The target is interleukin-6 from Macaca thibetana.

Target sequence: APVLPGEDSKDVAAPHSQPLTSSERIDKHIRYILDGISALRKETCNRSNMCESSKEALAENNLNLPKMAEKDGCFQSGFNEDTCLVKIITGLLEFEVYLEYLQNRFESSEEQARAVQMSTKALIQFLQKKAKNLDAITTPEPTTNASLLTKLQAQNQWLQDMTTHLILRSFKEFLQSSLRALRQM

Starting nanobody, numbered sequentially along the chain: EVQLVESGGGLVQPGGSLRLSCAASGFSEFFLFMSWVRQAPGKGLEWVATIVVIGNSKDYVDSVKGRFTISRDNAKKSLYLQMNSLRAEDTAVYYCAASNFFSFYDDDYIDYRGQGTLVTVSS

Computed backbone of the complex, before any changes:
Amino acid sequence: APVLPGEDSKDVAAPHSQPLTSSERIDKHIRYILDGISALRKETCNRSNMCESSKEALAENNLNLPKMAEKDGCFQSGFNEDTCLVKIITGLLEFEVYLEYLQNRFESSEEQARAVQMSTKALIQFLQKKAKNLDAITTPEPTTNASLLTKLQAQNQWLQDMTTHLILRSFKEFLQSSLRALRQM
Amino acid sequence: EVQLVESGGGLVQPGGSLRLSCAASGFSEFFLFMSWVRQAPGKGLEWVATIVVIGNSKDYVDSVKGRFTISRDNAKKSLYLQMNSLRAEDTAVYYCAASNFFSFYDDDYIDYRGQGTLVTVSS
């Protein structure tokens, strides 16, 4: 069999030239977002001491951040592809106002915050194409989001640092749960 | 409207070097992934290299590792491919590609692709 001059090695690297399945693309895309979140959390930890050790219930101050629950159909017990996909898309849409808030919270990682925001938008669009029942997906109201953003931005510095930490932690957890569920589809 | 314009192709002898450029115009958003793909005469499209715009992570097809370097200028939204130690099998039309969804080589998931620039490696 013909072997290209640069491919005489016996190691068989991952075949990057083969098409990725839809599932593999979603997996890689979510991992890209998670890597961006990790970089942002590192800056938050280094700059404001908001690191993994935070357990403050007070710091969860009525933030209604999306979380997976058993009724959403995303867990192995009671799995329902259609219901779960609706929850994933709805949760990502709910996170968008918080990702917008993050755009003003980083100095050295501004581009990474933008990348997390834009890659999340791309994921939403891709998943919406897979959904059978787009009417079941609830989009947050623009006026509600504008009011929330104003409220978050009015917080003192300590609360804004804590809010940033909580958003990143919650988004990481939501994406990890979403990834596990999407692998079952 | 977004356009990607490749340049820098040409005729070069084996062992030579070329530097390809790709300029994006008409675009107000940045792309998350930028890639070079190529099509040799009589062959299908082959992924060559990708750079992840944020973080500058890079990946290459095995046949070009150590010889090609992908890079970009974030401020200019420009992509480059430095090709060293060129071989006859590198002869192809090289395309710049961009996407906001993760994809290495599948046309169905490339949001934009340029017209290509021909690289011919021949003695």

All structures and binding outcomes described here are computed predictions, not measurements.

## Mutant 1

Tyr105→Leu replaces an aromatic residue in the binder's CDR3 with a smaller aliphatic one. The starting design cannot be placed reliably on the target, so Tyr105 has no assignable contacts. Predicted binding is essentially unchanged. The mutant's placement is also uncertain, and the starting design remains the parent.

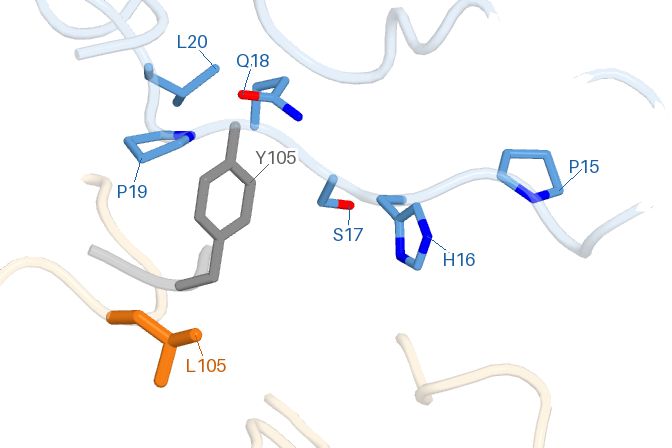
Tyr105→Leu beside target residues Pro15 to Leu20, with the old side chain in gray, the new one in orange and the target's residues in blue. The close-ups each come from a single predicted structure, whose polar contacts are dashed; the text follows the consensus of the predictions, so the two can differ.

## Mutant 2

Phe33→Ala removes a CDR1 ring whose partners are undefined in the parent. The calculation rates the two designs about equally, and the mutation is not kept. Neither has a reliable binding mode, so the tie says little about the ring's value in a formed interface.

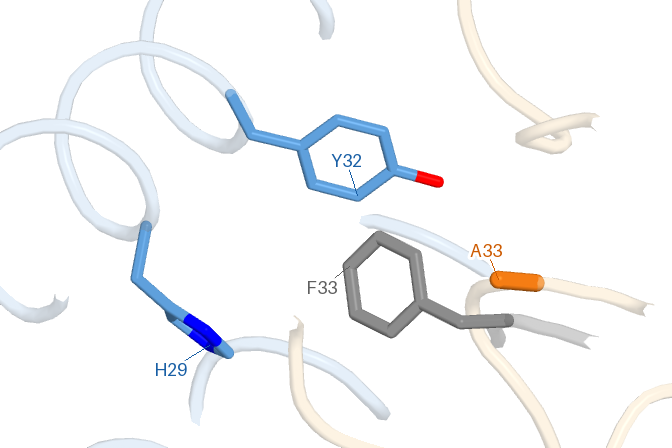
Phe33→Ala with target residues His29 and Tyr32.

## Mutant 3

Phe101→Leu keeps a CDR3 position hydrophobic but removes its ring, again with no established contacts. Predicted binding is reduced, and the parent stays. The complex remains uncertain, so no particular interaction explains the loss.

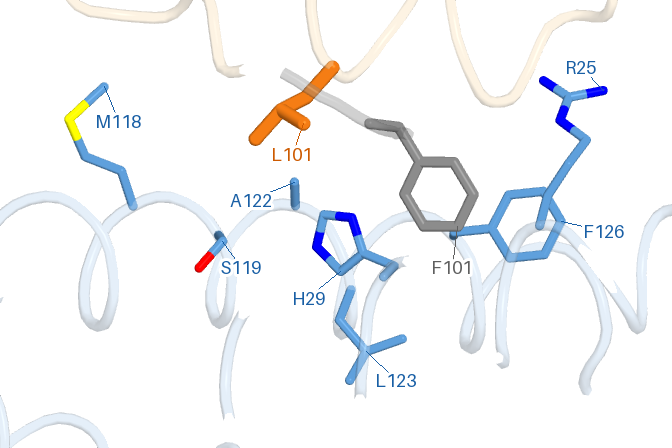
Phe101→Leu with target residues including Arg25, His29, Ala122 and Phe126.

## Mutant 4

Phe30→Leu + Phe33→Trp + Tyr105→Met + Tyr109→Glu alters aromatic residues in CDR1 and CDR3 of the still unplaced parent. The combination is slightly disfavored and is dropped. No dependable orientation emerges, and the small loss cannot be assigned to any one mutation.

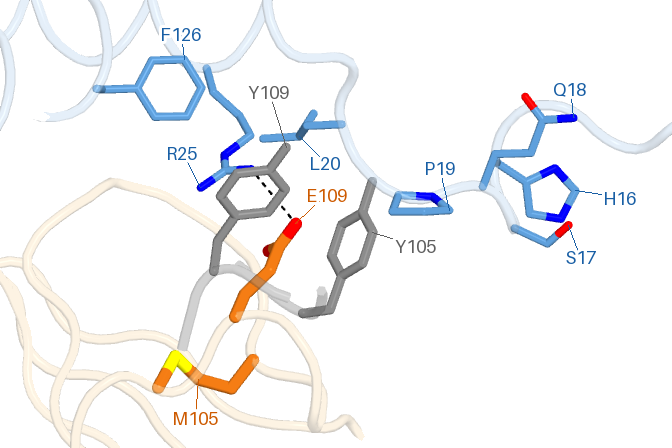
Tyr105→Met and Tyr109→Glu with target residues His16 to Leu20, Arg25 and Phe126.

## Mutant 5

Val53→Pro puts a backbone-constraining residue in CDR2, where the valine has no defined partner. Predicted binding is greatly improved, and this mutant becomes the parent.

The nanobody now adopts a well-defined position, with Pro53 against target Tyr32. Proline rings often stack well on aromatic side chains, and the restricted backbone may also hold CDR2 in a shape that suits this surface.

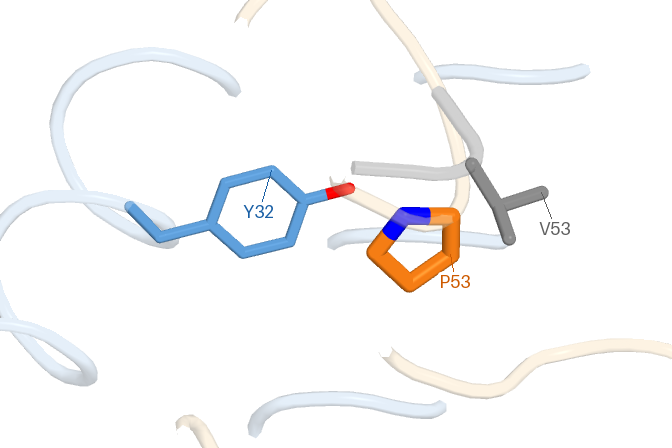
Val53→Pro with target Tyr32.

## Mutant 6

Ser28→Thr + Glu29→Phe + Phe102→Tyr + Phe104→Gly changes CDR1 and CDR3. In the parent, Ser28 has no persistent contact, and Glu29 forms a salt bridge with target Arg114. Phe102 lies against target Lys28 and His29, with a backbone hydrogen bond to the latter, while Phe104 grazes target Leu20 and Arg25.

The calculation strongly disfavors this set, which is discarded. The defined binding mode disappears. Losing the salt bridge or adding a hydroxyl to a packed ring could contribute, but the effects cannot be separated here.

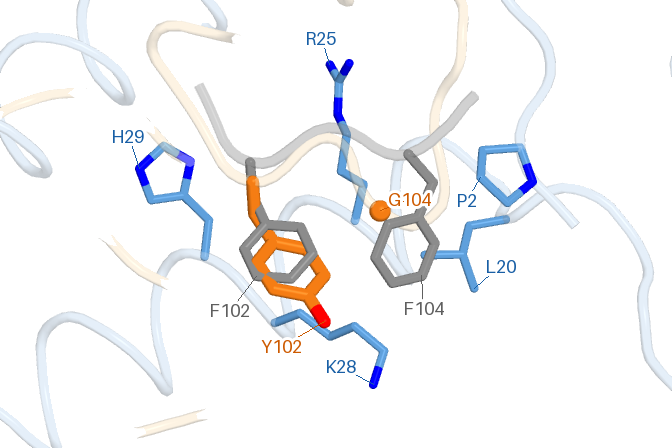
Phe102→Tyr and Phe104→Gly with target residues including Leu20, Arg25, Lys28 and His29.

## Mutant 7

Ser28→Thr + Pro53→Val + Ile54→Phe + Phe104→Pro spans all three CDRs. Ser28 and Phe104 make little or no contact, whereas Pro53 rests on target Tyr32. Ile54 makes a backbone hydrogen bond to that tyrosine and meets target Glu111, Gln112 and Ala115.

Predicted binding is sharply reduced, so the parent is retained. The binder can no longer be placed reliably. Removal of Pro53 is a plausible cause, given mutant 5, although the other mutations may contribute.

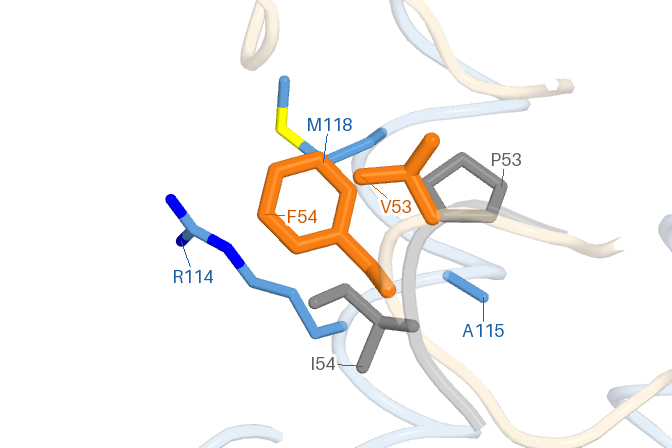
Ile54→Phe and Pro53→Val with target Arg114, Ala115 and Met118, the parent superimposed on the mutant's pose.

## Mutant 8

In Glu29→Phe + Phe31→Asp + Ser57→Gly + Phe104→Gly, the negative charge of CDR1 moves along the loop. The parent's Glu29 pairs with target Arg114, and Phe31 covers target Ala115, Met118 and Ser119. Ser57 in CDR2 has no stable partner, and Phe104 only brushes the target.

Predicted binding is reduced, and the set is not carried forward. The binder shifts, with Asp31 forming a salt bridge to target Arg114 and touching Met118, while Phe29 and both glycines make no lasting contact. Binder Phe30 gains target Glu111 and Arg114, and Ser103 gains target Arg25, but Ile54 loses Glu111. The gains may not repay the loss of hydrophobic cover at position 31.

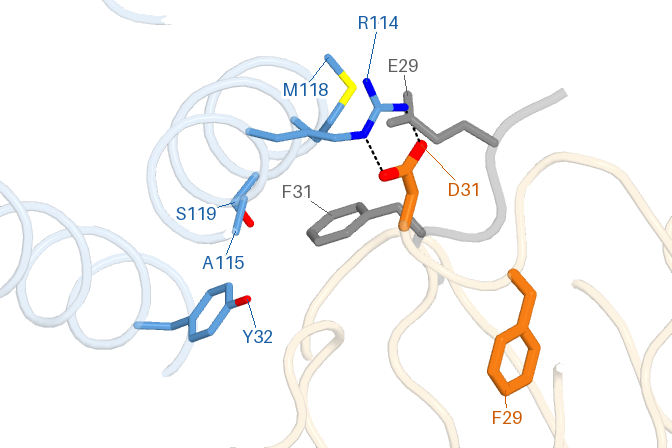
Phe31→Asp and Glu29→Phe with target residues including Arg114, Ala115, Met118 and Ser119.

## Mutant 9

Ile54→Phe + Gly55→Asn + Ser103→Pro + Phe104→Gly alters adjacent pairs in CDR2 and CDR3. Only Ile54 is closely engaged, with target Tyr32, Glu111, Gln112 and Ala115. Gly55 skims target Gln112, Ser103 target Arg25, and Phe104 both Leu20 and Arg25.

This combination is favored by the calculation and becomes the parent. Phe54 sits against target Glu111 and Ala115, while the other new residues touch only lightly. Binder Pro53 gains a backbone hydrogen bond to target Tyr32, and Phe102 reaches target Leu20. The larger ring or a CDR3 reshaped by the Pro-Gly pair could improve the fit, but neither is tested alone.

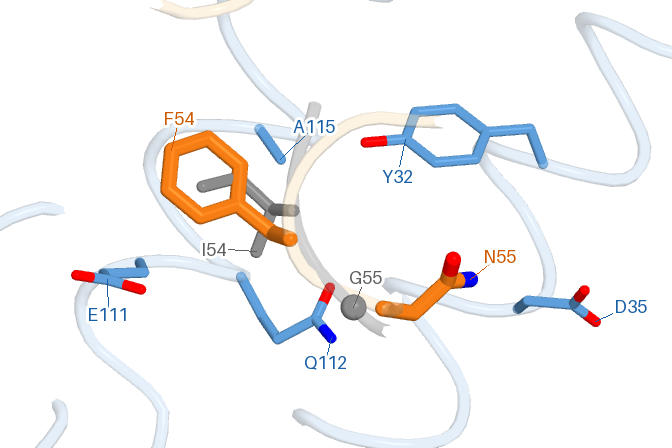
Ile54→Phe and Gly55→Asn with target Tyr32, Asp35, Glu111, Gln112 and Ala115.

## Mutant 10

Phe31→Asp, now made alone, replaces a ring that lies against target Arg114 and Met118. Predicted binding is reduced, and Phe31 is kept.

Asp31 forms a salt bridge with Arg114 but loses Met118. CDR2 also rearranges: Pro53 leaves target Tyr32, while Phe54 takes over the backbone hydrogen bond and trades target Glu111 for Met118 and Ser119. An ion pair appears to be a poor substitute for nonpolar packing beside this methionine.

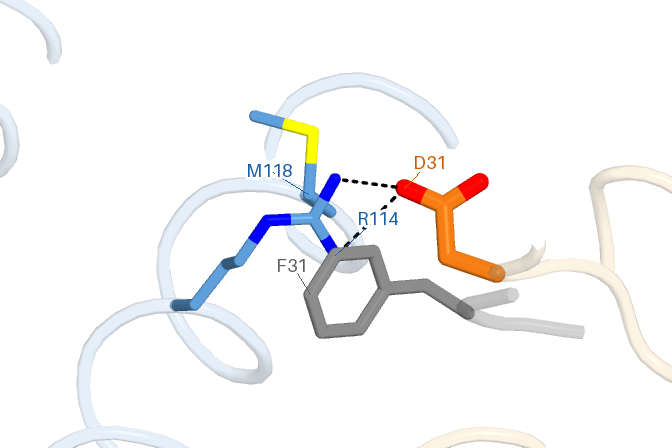
Phe31→Asp with target Arg114 and Met118.

## Mutant 11

Pro53→Val + Phe54→Ile + Asn55→Gly + Gly104→Phe restores the starting sequence except for Pro103. In the parent, Pro53 engages target Tyr32 and Phe54 meets target Glu111 and Ala115, while Asn55 and Gly104 make glancing contacts.

The reversion is disfavored and is set aside. In a shifted pose, Val53 and Gly55 lack stable contacts and Ile54 retains only Glu111. Binder Phe30 and Leu32 gain packing, but Phe31, Phe101 and Phe102 lose target Met118, Ile26 and Leu20, respectively. A defined pose is thus possible without Pro53, although the parent's loops seem to seat these rings better.

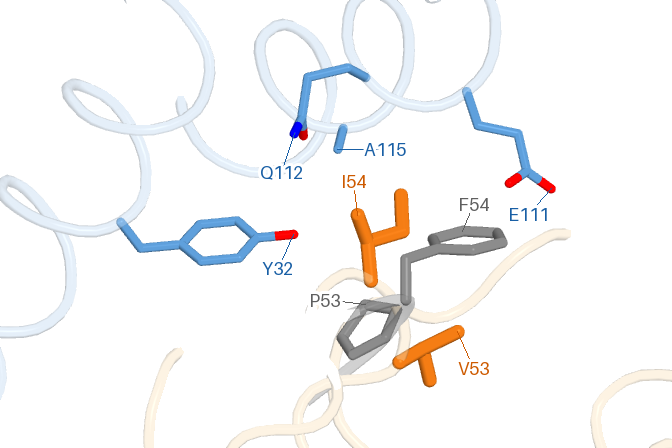
Phe54→Ile and Pro53→Val with target Tyr32, Glu111, Gln112 and Ala115, the parent superimposed on the mutant's pose.

## Mutant 12

Glu29→Ser + Phe33→Asn + Asn100→Val + Phe101→Gln includes two exchanges of rings for amides. Binder Glu29 pairs with target Arg114, Phe33 contacts target His29 and Tyr32, and Asn100 grazes target His29 and Ala122. Phe101 spans two target helices, touching Arg25, Ile26, His29, Ala122, Leu123 and Phe126.

Predicted binding is greatly reduced, and the parent stands. No reliable complex remains. Lost aromatic packing is a likely reason, though no single mutation can be blamed.

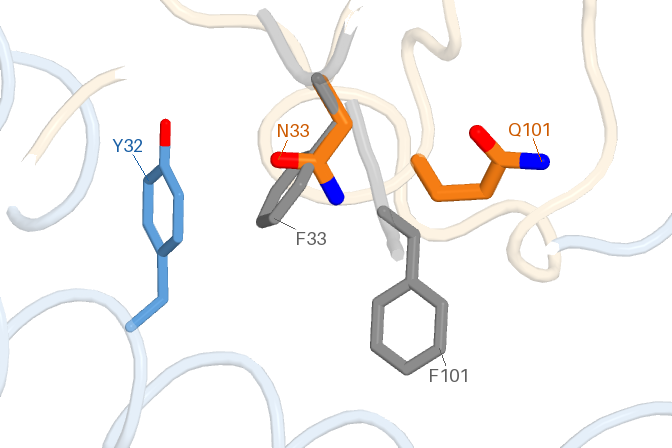
Phe101→Gln and Phe33→Asn with target Tyr32, the parent superimposed on the mutant's pose.

## Mutant 13

Glu29→Phe, previously seen only in combinations, removes the CDR1 carboxylate that pairs with target Arg114. Predicted binding is improved, making this the new parent.

Phe29 itself makes no persistent target contact. Instead, neighboring Phe30 settles against target Glu111 and Arg114, as in mutant 8, while Pro53 loses its backbone hydrogen bond to target Tyr32. The benefit is probably indirect, with CDR1 adjusting so that Phe30 covers the nonpolar stems of these charged side chains. A mutation found in disfavored combinations can therefore help when made alone in another parent.

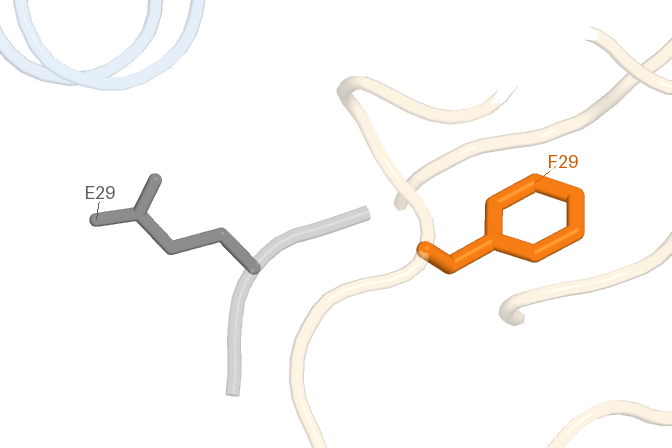
Glu29→Phe, with the parent superimposed on the mutant's pose and no target residue near enough to draw.

## Mutant 14

Phe102→Gln replaces a CDR3 ring that contacts target Leu20, Lys28 and His29, at a position with backbone hydrogen bonds to target Arg25 and His29. The calculation slightly disfavors it, and Phe102 stays.

Gln102 preserves the hydrogen bonds and lies along Arg25, Lys28 and His29, but misses Leu20. In the framework, Glu46 gains target His16 and Trp47 replaces Val61 at target Ser17, while in CDR1 Phe30 loses target Arg114. The retained backbone bonding may explain why the cost is small.

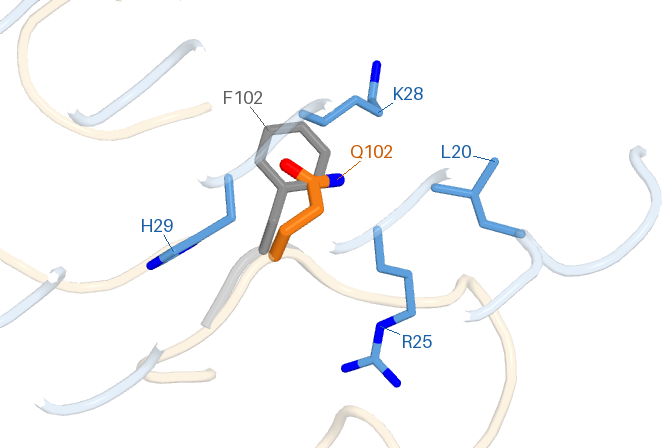
Phe102→Gln with target Leu20, Arg25, Lys28 and His29.

## Mutant 15

Phe101→Leu repeats mutant 3 in a parent where the ring nests among target Arg25, Ile26, His29, Ala122, Leu123 and Phe126. Predicted binding is about unchanged, and the parent is kept.

Leu101 retains His29, Ala122 and Phe126. Binder Tyr105 moves from target Leu20 to Gln18 and Pro19, hydrogen bonding to Gln18, while Gly104 loses its backbone hydrogen bond with Leu20 and Val61 leaves target Ser17. The new contacts may offset the losses. Since the same mutation is disfavored in the starting design, tolerance appears to depend on the surrounding sequence.

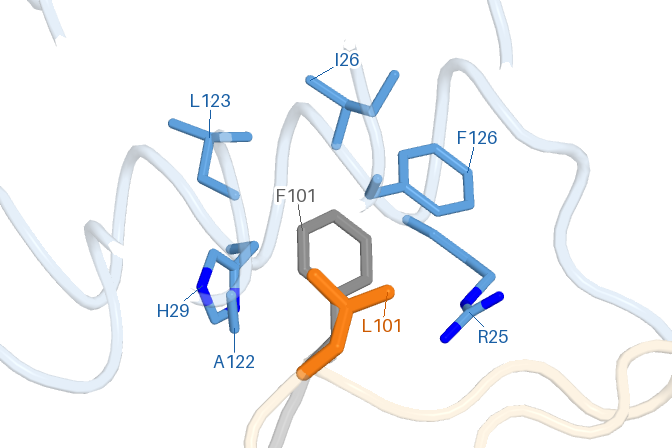
Phe101→Leu with target Arg25, Ile26, His29, Ala122, Leu123 and Phe126.

## Final design and target preferences

The best design is mutant 13, which carries Glu29→Phe + Val53→Pro + Ile54→Phe + Gly55→Asn + Ser103→Pro + Phe104→Gly. Its interface is confidently modelled, and its predicted binding is greatly improved over the start.

Final sequence: EVQLVESGGGLVQPGGSLRLSCAASGFSFFFLFMSWVRQAPGKGLEWVATIVPFNNSKDYVDSVKGRFTISRDNAKKSLYLQMNSLRAEDTAVYYCAASNFFPGYDDDYIDYRGQGTLVTVSS

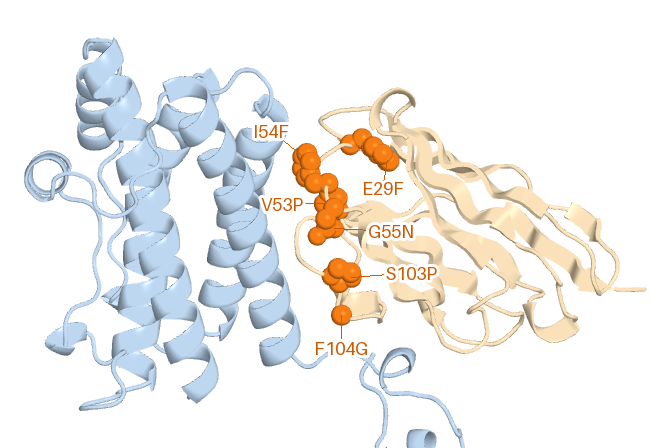
The final complex, with the target in pale blue, the binder in pale orange and side chains that differ from the start as orange spheres.

The predictions favor a largely aromatic binder surface laid across two target helices. Proline at binder position 53 gives the clearest gain and joins Val52 and Phe33 around target Tyr32. Binder Phe30, Phe31 and Phe54 cover the target helix from Glu111 to Met118, and phenylalanine is preferred to glutamate at binder position 29.

In CDR3, position 101 suits a large hydrophobic residue between target His29 and Phe126, with leucine tolerated in the final background, and position 102 slightly prefers phenylalanine to glutamine. Gly104, Tyr105 and Asp106 meet the target loop at Pro19 and Leu20, the glycine through a backbone hydrogen bond. Binder Asp59, Val61 and Asp62 contact target His16, Ser17 and Ala14, although these binder positions are not varied.

The calculation disfavors trading Phe31 for a salt-bridging aspartate, as well as combinations that remove Pro53 or make both Phe33 and Phe101 polar. Around target Arg114 in particular, it favors hydrophobic packing over charge pairing.